# Substitutions in a nanobody directed at a TfoX N-terminal domain-containing protein

The nanobody covers a surface of β-strands and adjoining loops on a TfoX N-terminal domain-containing protein from Bacillota. Aromatic, sulfur-containing and small nonpolar residues make up much of this surface, alongside several charged side chains. All structures and binding effects described here come from computational prediction, and none has been measured.

Target sequence: MAYEELCIVQEWLDGLKDLDVSVKKMFGCYCLYCDGQAVGWIHDSVLSLREVGLDYLPDDIKRPAFEDKIQELVIPLDYVNAEWLPKAVQDTANIRRKS

Starting nanobody sequence: EVQLVESGGGLVQPGGSLRLSCAASGFTPDVSYYIHWVRRAPGKGEELVADISPYKGITYYADSVKGRFTISADISKNTAYLQMNSLRVEDTAVYYCARLEMAWSEDGDDVASLHWGQGTLVTVSS

This is the structural model for those sequences.
């Protein structure tokens, strides 16, 4: 169980290997950092990336909402090698830093 | 102010079933949280049994309970459930519900809050 979980987290990190990323384990989840900014969470095989208004993402990315406010993008592991993913993570960190 | 209250524990024979509930109150509404069920057996450390991200519909199960336990959530009641079927003597433990709130900090620090319930005892014995 712990080994399988670590393999999944490493798959995400490998897909983002050209970025300055790290993770912090928080109970059953991992917080993903890029350039020192918390940009998302890894839980099981899913990356939940902070919603910051990126406009180039695929239409099929789930965007859970509460009271009509989208807070996170839900990115399944199927996208770990998508060309847009490193850009999305980096852009999220850049927008987070400017806040 | 914030509370998690577990219920549903008890004494059951091997092969029986129990349904645990974790009722939450006092939390600010949010889509970004996880409910974890953790158990502590006598003389053993903590074992993560199952968890759920209610708004994302994502679940996890430990290998020791896969196929026998089912985690679910009723968002409108702010309650998570653990349905435990085909119980075994080795499932005997105090079961705790834990809620991980995930929030973003303006100064770059992640802000995660972990809350625990009081636990509910499950005893599986003939």
């Amino acid at each position: 169980m712990a080994y399988e979980e670590l393999c999944i987290v490493q798959e995400w990190l490998d897909g983002l290997k050209d970025l300055d990323v790290s993770v912090k384990k928080m109970f059953g989840c991992y917080c993903l950092y890029c350039d020192g900014q918390a940009v998302g969470w890894i839980h099981d095989s899913v990356l939940s990336l902070r919603e910051v208004g990126l406009d180039y993402l695929p239409d099929d990315i789930k965007r859970p909402a509460f009271e009509d406010k989208i807070q996170e993008l839900v990115i399944p592991l199927d996208y770990v090698n998508a060309e847009w993913l490193p850009k999305a993570v980096q852009d999220t960190a850049n927008i987070r830093r400017k806040s | 102010e914030v509370q998690l209250v577990e219920s549903g524990g008890g004494l059951v024979q091997p092969g029986g079933s129990l349904r645990l509930s974790c009722a939450a109150s006092g939390f600010t509404p949010d889509v970004s949280y996880y409910i974890h069920w953790v158990r502590r057996a006598p003389g053993k450390g903590e074992e993560l049994v199952a968890d759920i991200s209610p708004y994302k519909g994502i679940t996890y199960y430990a290998d020791s309970v896969k196929g026998r336990f089912t985690i679910s959530a009723d968002i409108s009641k702010n309650t998570a459930y653990l349905q435990m079927n085909s119980l075994r003597v080795e499932d005997t433990a105090v079961y705790y519900c834990a809620r991980l709130e995930m929030a973003w900090s303006e100064d770059g620090d992640d802000v995660a809050s972990l809350h625990w319930g009081q636990g509910t005892l499950v005893t599986v014995s003939s």

Residues are numbered sequentially along each chain, not by an antibody scheme. Every substitution is in the binder, and each round is built on and compared with the current lead, the best design up to that point.

Round 1. Ala103Asp changes a CDR3 residue that has no stable contact with the target. The substitution is predicted to strengthen binding and is carried forward. Asp103 makes no stable contact either, but neighboring binder Trp104 gains packing and a backbone hydrogen bond with target Arg96. Binder Leu100 replaces Trp104 against target Trp41, and binder Met102 leaves target Cys29. The benefit may therefore be indirect, arising from how the loop settles.

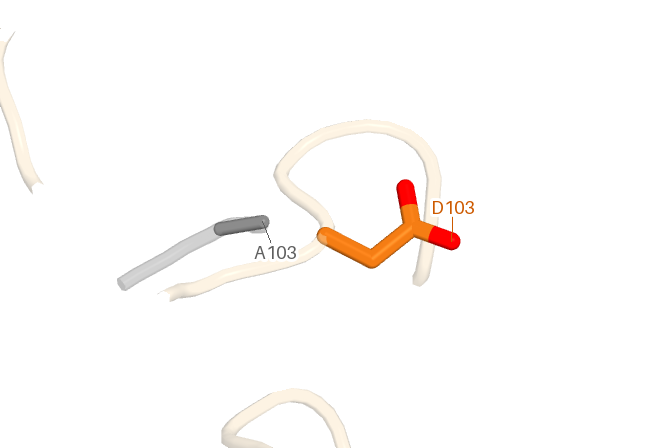
Ala103Asp is shown with the old side chain in gray and the new one in orange; target residues, blue in the close-ups, are too distant to appear here. The close-ups each come from a single predicted structure, whose polar contacts are dashed; the discussion ignores those that don't recur across predictions.

Round 2. Ser32Phe enlarges a CDR1 side chain that rests against target Glu72. The change is computed to be unfavorable, and Ser32 stays. Phe32 touches both Gln71 and Glu72 of the target, but a bulky nonpolar ring is probably a poor partner for these polar residues, which it could shield from water without offering a hydrogen bond.

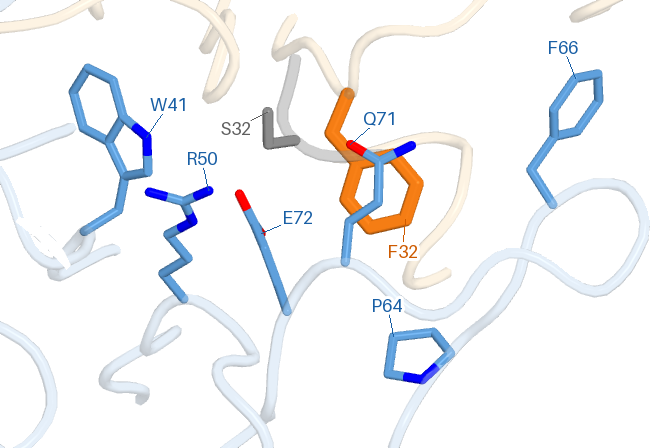
Ser32Phe is shown among target residues including Phe66, Gln71 and Glu72.

Round 3. Trp104Tyr alters the CDR3 residue that lies against target Ala38, Val39, Gly40, Arg50 and Arg96. Predicted binding weakens, so tryptophan is retained. Tyr104 still meets both arginines and hydrogen-bonds to target Glu72, but it loses the Ala38–Gly40 strand, and the backbone hydrogen bonds from binder positions 104 and 106 to target Arg96 disappear. The smaller ring seems unable to span the surface that the indole covers.

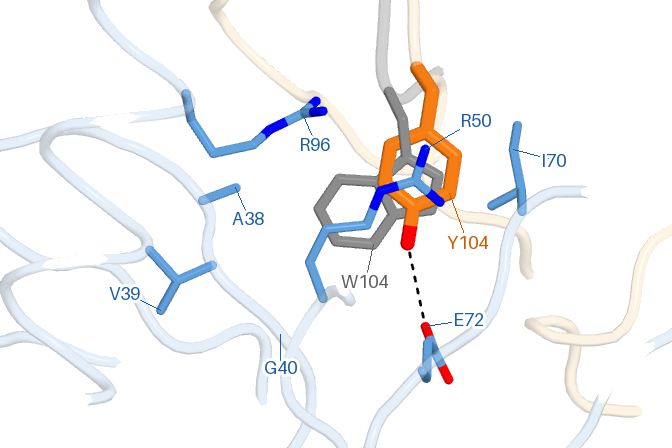
Trp104Tyr is shown with target Ala38, Val39, Gly40, Arg50, Glu72 and Arg96.

Round 4. Val31Gly removes a CDR1 side chain that only grazes target Phe66. Computed binding is essentially unchanged, and the current lead stands. Gly31 forms a backbone hydrogen bond to target Gln71. Either the valine contributes little, or the new bond offsets its loss and the added flexibility of glycine.

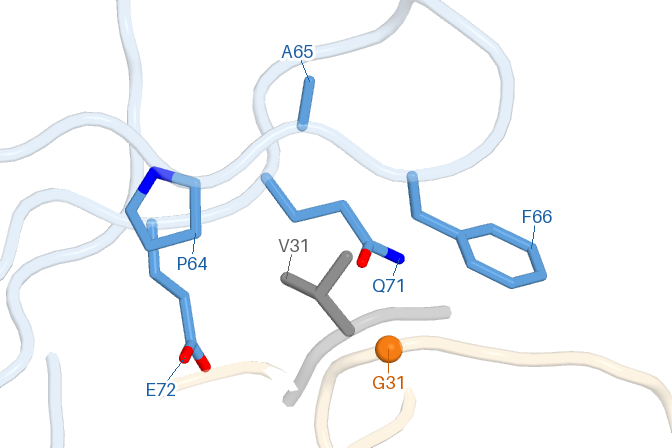
Val31Gly is shown near target Ala65, Phe66 and Gln71.

Round 5. Tyr55Pro replaces a CDR2 ring that sits against target Phe66. The substitution is predicted to be about neutral and is not adopted. Pro55 contacts target Ile70 instead. Binder Ile58 moves from target Val46 to Val74, which binder Lys56 releases, and binder Tyr60 reaches target Asp44. This edge of the interface appears able to trade one set of contacts for another.

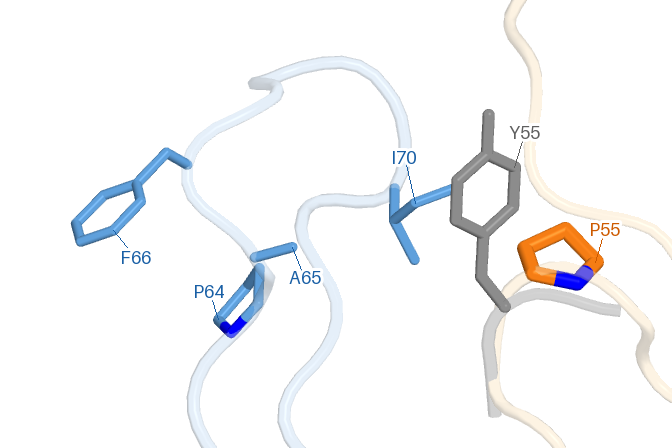
Tyr55Pro is shown with target Pro64, Ala65, Phe66 and Ile70.

Round 6. Asp30Ala removes a CDR1 carboxylate that makes only marginal contact with target Gln71. It is predicted to weaken binding, and Asp30 is kept. Ala30 brushes the same glutamine, while binder Trp104 loses its packing against target Arg96. The local contacts do not explain the result, although a lost attraction to nearby target Arg50 is one possibility.

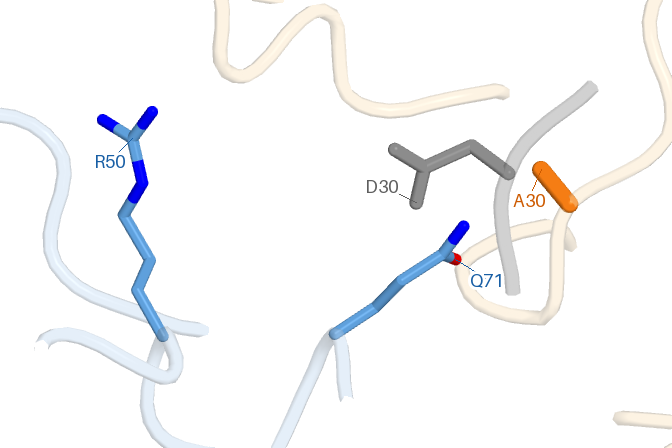
Asp30Ala is shown beside target Arg50 and Gln71.

Round 7. Tyr34Phe takes the hydroxyl off a CDR1 ring in contact with target Cys29, Trp41 and His43. This is computed to be favorable, and the variant becomes the current lead. Phe34 keeps the same partners; elsewhere, binder Leu48 gains target Phe27 and binder Tyr55 loses target Phe66. The ring apparently supplies the useful packing, and in this pose the hydroxyl may cost more to bury than it returns.

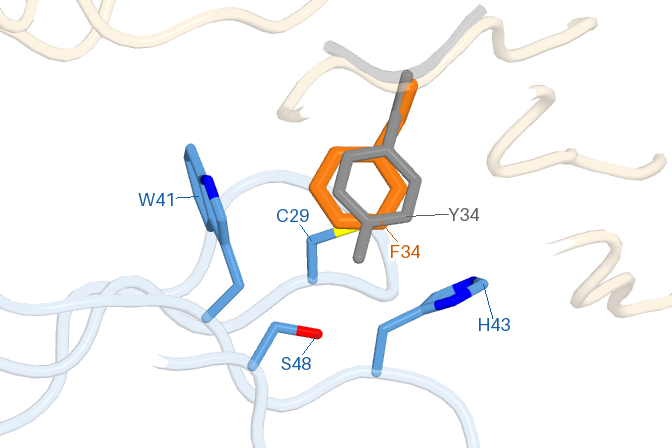
Tyr34Phe is shown with target Cys29, Trp41, His43 and Ser48.

Round 8. Asp30Ser replaces an aspartate that, in the current lead, forms a salt bridge with target Arg50 and a hydrogen bond with target Gln71. Binding is predicted to weaken greatly, and the variant is set aside. Ser30 loses both interactions and scarcely reaches the glutamine. Binder Trp104 gains contacts with target Gly40 and Glu72 but loses its packing on Arg96, and binder Val31 and Leu48 lose contacts too. Together with the alanine result, this suggests that position 30 needs its negative charge, for which a hydroxyl is no substitute.

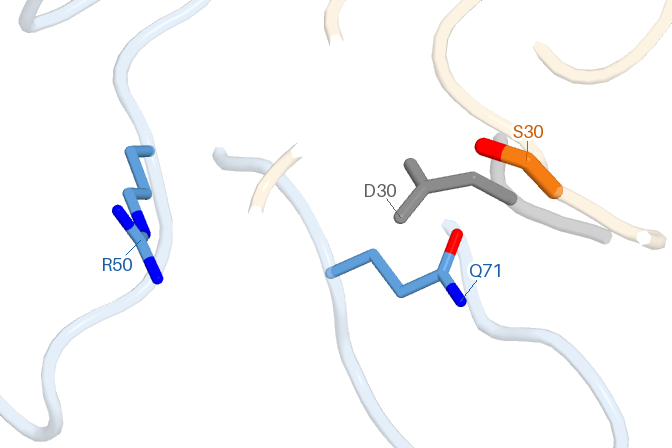
Asp30Ser is shown beside target Arg50 and Gln71.

Round 9. Phe34Tyr/Lys56Thr/Asp110Ile changes all three CDRs. Beforehand, Phe34 lies against target Cys29, Trp41 and His43; Lys56 has a salt bridge to target Glu72, a hydrogen bond to Ser48 and contact with Val74; and Asp110 pairs with target Lys24. The combination is predicted to strengthen binding and becomes the current lead. In a shifted pose, Tyr34 hydrogen-bonds to target Trp41, Thr56 keeps only target Val74, and Ile110 nestles against target Cys31, Ala38, Gly40 and Trp41. Binder Asp30 exchanges target Arg50 and Gln71 for Lys69, binder His36 hydrogen-bonds to target His43, and binder Asp51 approaches the like-charged target Asp44. The new nonpolar packing plausibly outweighs the lost ion pairs, but no single substitution can be credited.

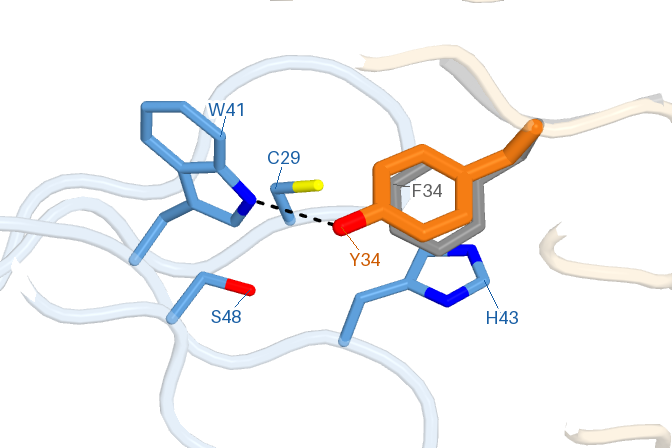
Phe34Tyr is shown with target Cys29, Trp41, His43 and Ser48, with the old binder laid onto the new pose.

Round 10. Trp104Phe replaces an indole that now covers target Ala38 through Trp41, Arg50 and Arg96 and hydrogen-bonds to Glu72. The computed effect is unfavorable, leaving the current lead in place. Phe104 retains only target Val39, Trp41 and Arg50, and binder Asp109 loses its hydrogen bond to target Tyr33. As with tyrosine, reduced coverage is the likely cause, and the phenyl ring also lacks a hydrogen-bond donor.

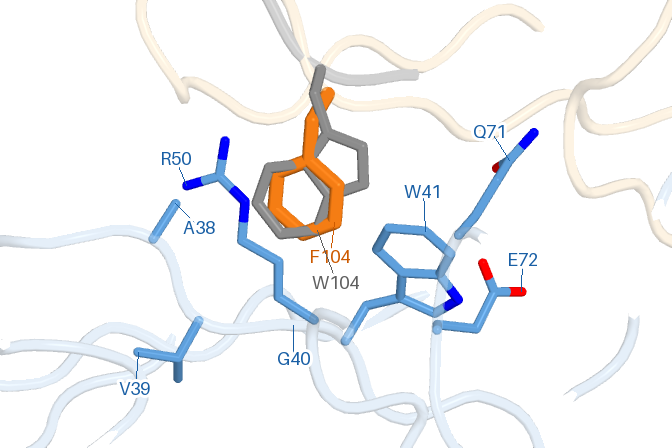
Trp104Phe is shown with target Ala38 through Trp41, Arg50 and Glu72.

Round 11. Asp30Trp/Met102Asp/Asp103Ala alters CDR1 and CDR3. Asp30 forms a salt bridge with target Lys69, Met102 rests on target Cys29 and Trp41, and Asp103 has no lasting contact. The set is computed to be strongly unfavorable and is dropped. The pose moves: Trp30 meets target Phe66 and makes a backbone hydrogen bond to Gln71, Asp102 hydrogen-bonds to target Trp41 and pairs with Arg50, and Ala103 remains out of contact. Losing the charge at 30, putting a carboxylate on a nonpolar patch at 102 and undoing round 1 could each contribute, but their effects cannot be separated.

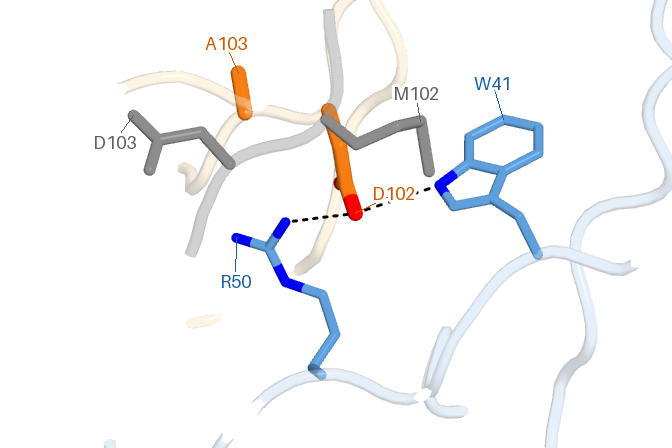
Met102Asp and Asp103Ala are shown with target Trp41 and Arg50, with the old binder laid onto the new pose.

Round 12. Ser32Asp/Asp51Gln/Leu114Ile replaces a CDR1 serine hydrogen-bonded to target Glu72, a CDR2 aspartate close to target Asp44, and a CDR3 leucine touching target Phe27. Together they are predicted to weaken binding, and none is kept. Asp32 puts a negative charge beside target Glu72, Gln51 relieves a like-charge pairing and contacts target His43, and Ile114 stays on target Phe27. Exchanging a hydrogen bond for repulsion at position 32 is a plausible cause, though it is not tested alone.

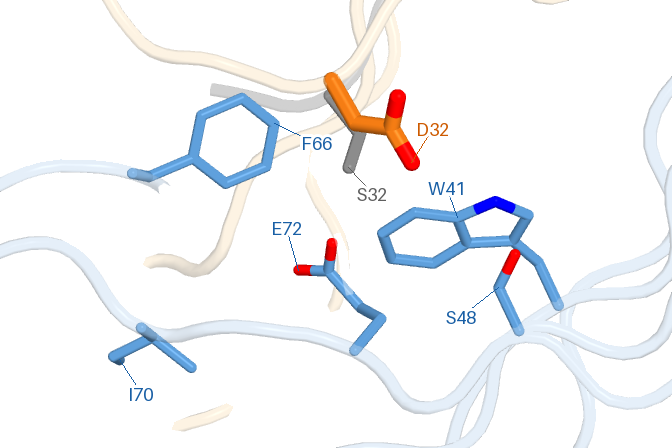
Ser32Asp is shown among target residues including Trp41, Ser48 and Glu72.

Round 13. Leu100Ile moves the branch point of a CDR3 side chain lying along target Phe27, Gly28 and Cys29. Predicted binding stays about the same, and Leu100 remains. Ile100 touches only target Phe27, while binder Tyr34 gains packing against target Trp41. Either aliphatic shape seems acceptable, perhaps because the contact with the phenylalanine survives.

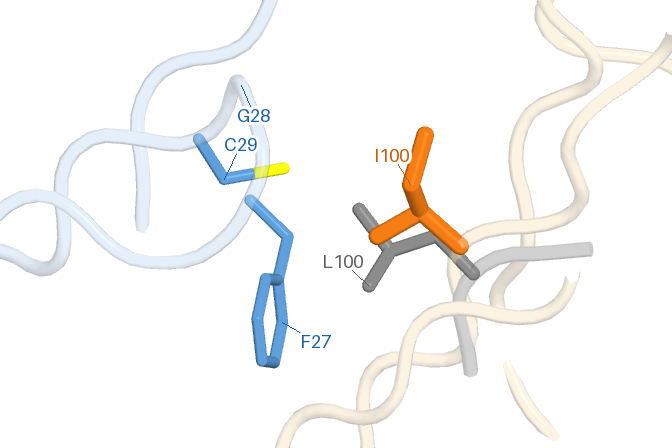
Leu100Ile is shown with target Phe27, Gly28 and Cys29.

Round 14. Tyr34His replaces the ring that contacts target Cys29 and His43 and hydrogen-bonds to Trp41. A large weakening of binding is predicted, so Tyr34 is retained. His34 keeps both packing partners but hydrogen-bonds to target His43 instead, and that histidine also bonds to binder Asp51 in place of binder His36. Since phenylalanine serves well in round 7 without a hydrogen bond, the penalty more likely reflects the smaller, more polar ring and the rearranged network than the lost bond alone.

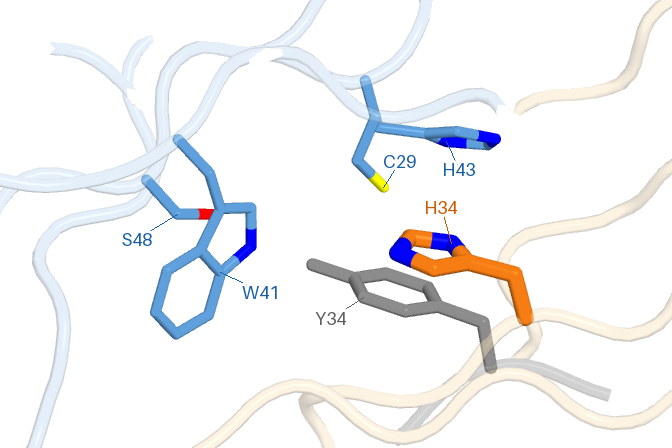
Tyr34His is shown with target Cys29, Trp41, His43 and Ser48.

Round 15. Trp104Asp puts a short acidic side chain where the indole meets target Ala38 through Trp41, Arg50, Glu72 and Arg96. The change is computed to be highly unfavorable and is not carried forward. The pose shifts, and Asp104 is left with only a salt bridge to target Arg96. An ion pair apparently cannot replace broad packing, consistent with the milder losses for tyrosine and phenylalanine, which preserve part of it.

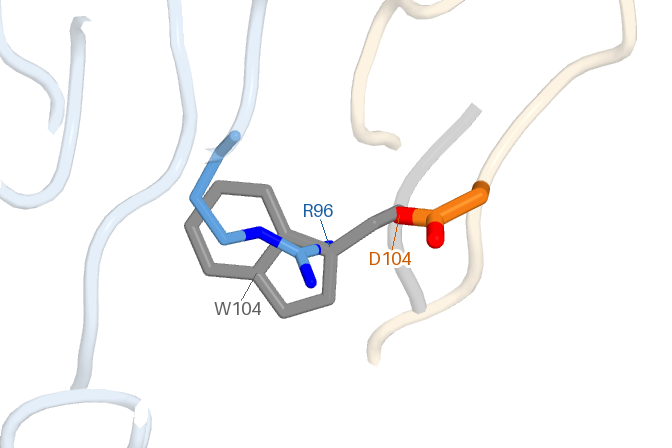
Trp104Asp is shown with target Arg96, with the old binder laid onto the new pose.

Round 16. Thr56Ser removes a methyl group from a CDR2 residue in contact with target Val74. No appreciable change in binding is predicted, and the current lead is kept. Ser56 only skims the valine, while binder Tyr60 gains contact with target Asp44. The methyl packing is probably minor or readily compensated.

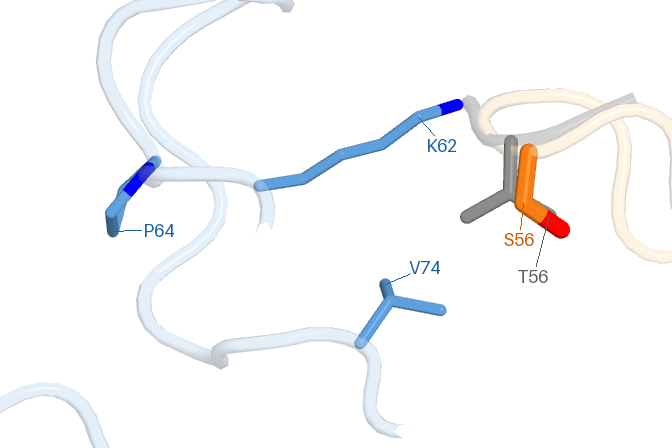
Thr56Ser is shown with target Lys62, Pro64 and Val74.

The best design overall is the one from round 9. It differs from the start by Lys56Thr/Ala103Asp/Asp110Ile, position 34 having returned to tyrosine. It is predicted to bind far better than the starting nanobody, and its interface is modelled with confidence.

Final nanobody sequence: EVQLVESGGGLVQPGGSLRLSCAASGFTPDVSYYIHWVRRAPGKGEELVADISPYTGITYYADSVKGRFTISADISKNTAYLQMNSLRVEDTAVYYCARLEMDWSEDGDIVASLHWGQGTLVTVSS

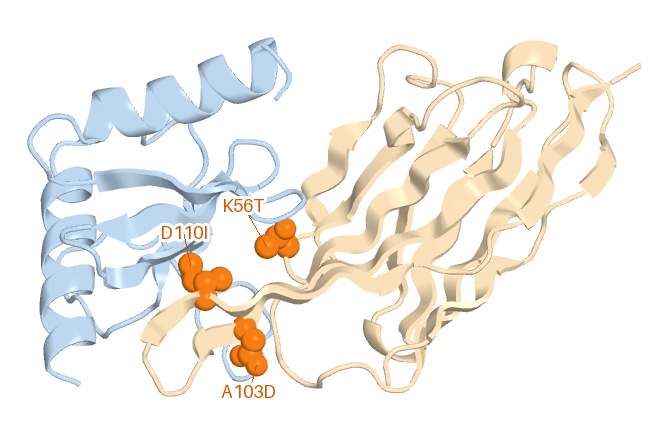
The final complex is shown with the target in pale blue, the binder in pale orange and the side chains that differ from the start as orange spheres.

The predictions favor a binder that covers the target's nonpolar surface with CDR3. Tryptophan at binder position 104 is preferred to every replacement tried, and Ile110, introduced together with Thr56, shares the target's Ala38–Trp41 strand with it. Binder Leu100, Met102, Ala112 and Leu114 extend the nonpolar cover across target Met26 to Cys29. Aspartate is favored over alanine at 103 despite lacking a direct contact.

In CDR1, the predictions favor phenylalanine or tyrosine at 34, serine at 32 beside target Glu72, and aspartate at 30 within reach of target Arg50 or Lys69. Binder positions 31, 55, 56 and 100 tolerate the substitutions tried. The changes to avoid are a smaller side chain at 104, histidine at 34, a neutral residue at 30 and a bulky ring at 32. Acidic residues at 32 and 102 also look unfavorable, although that evidence comes only from combined substitutions.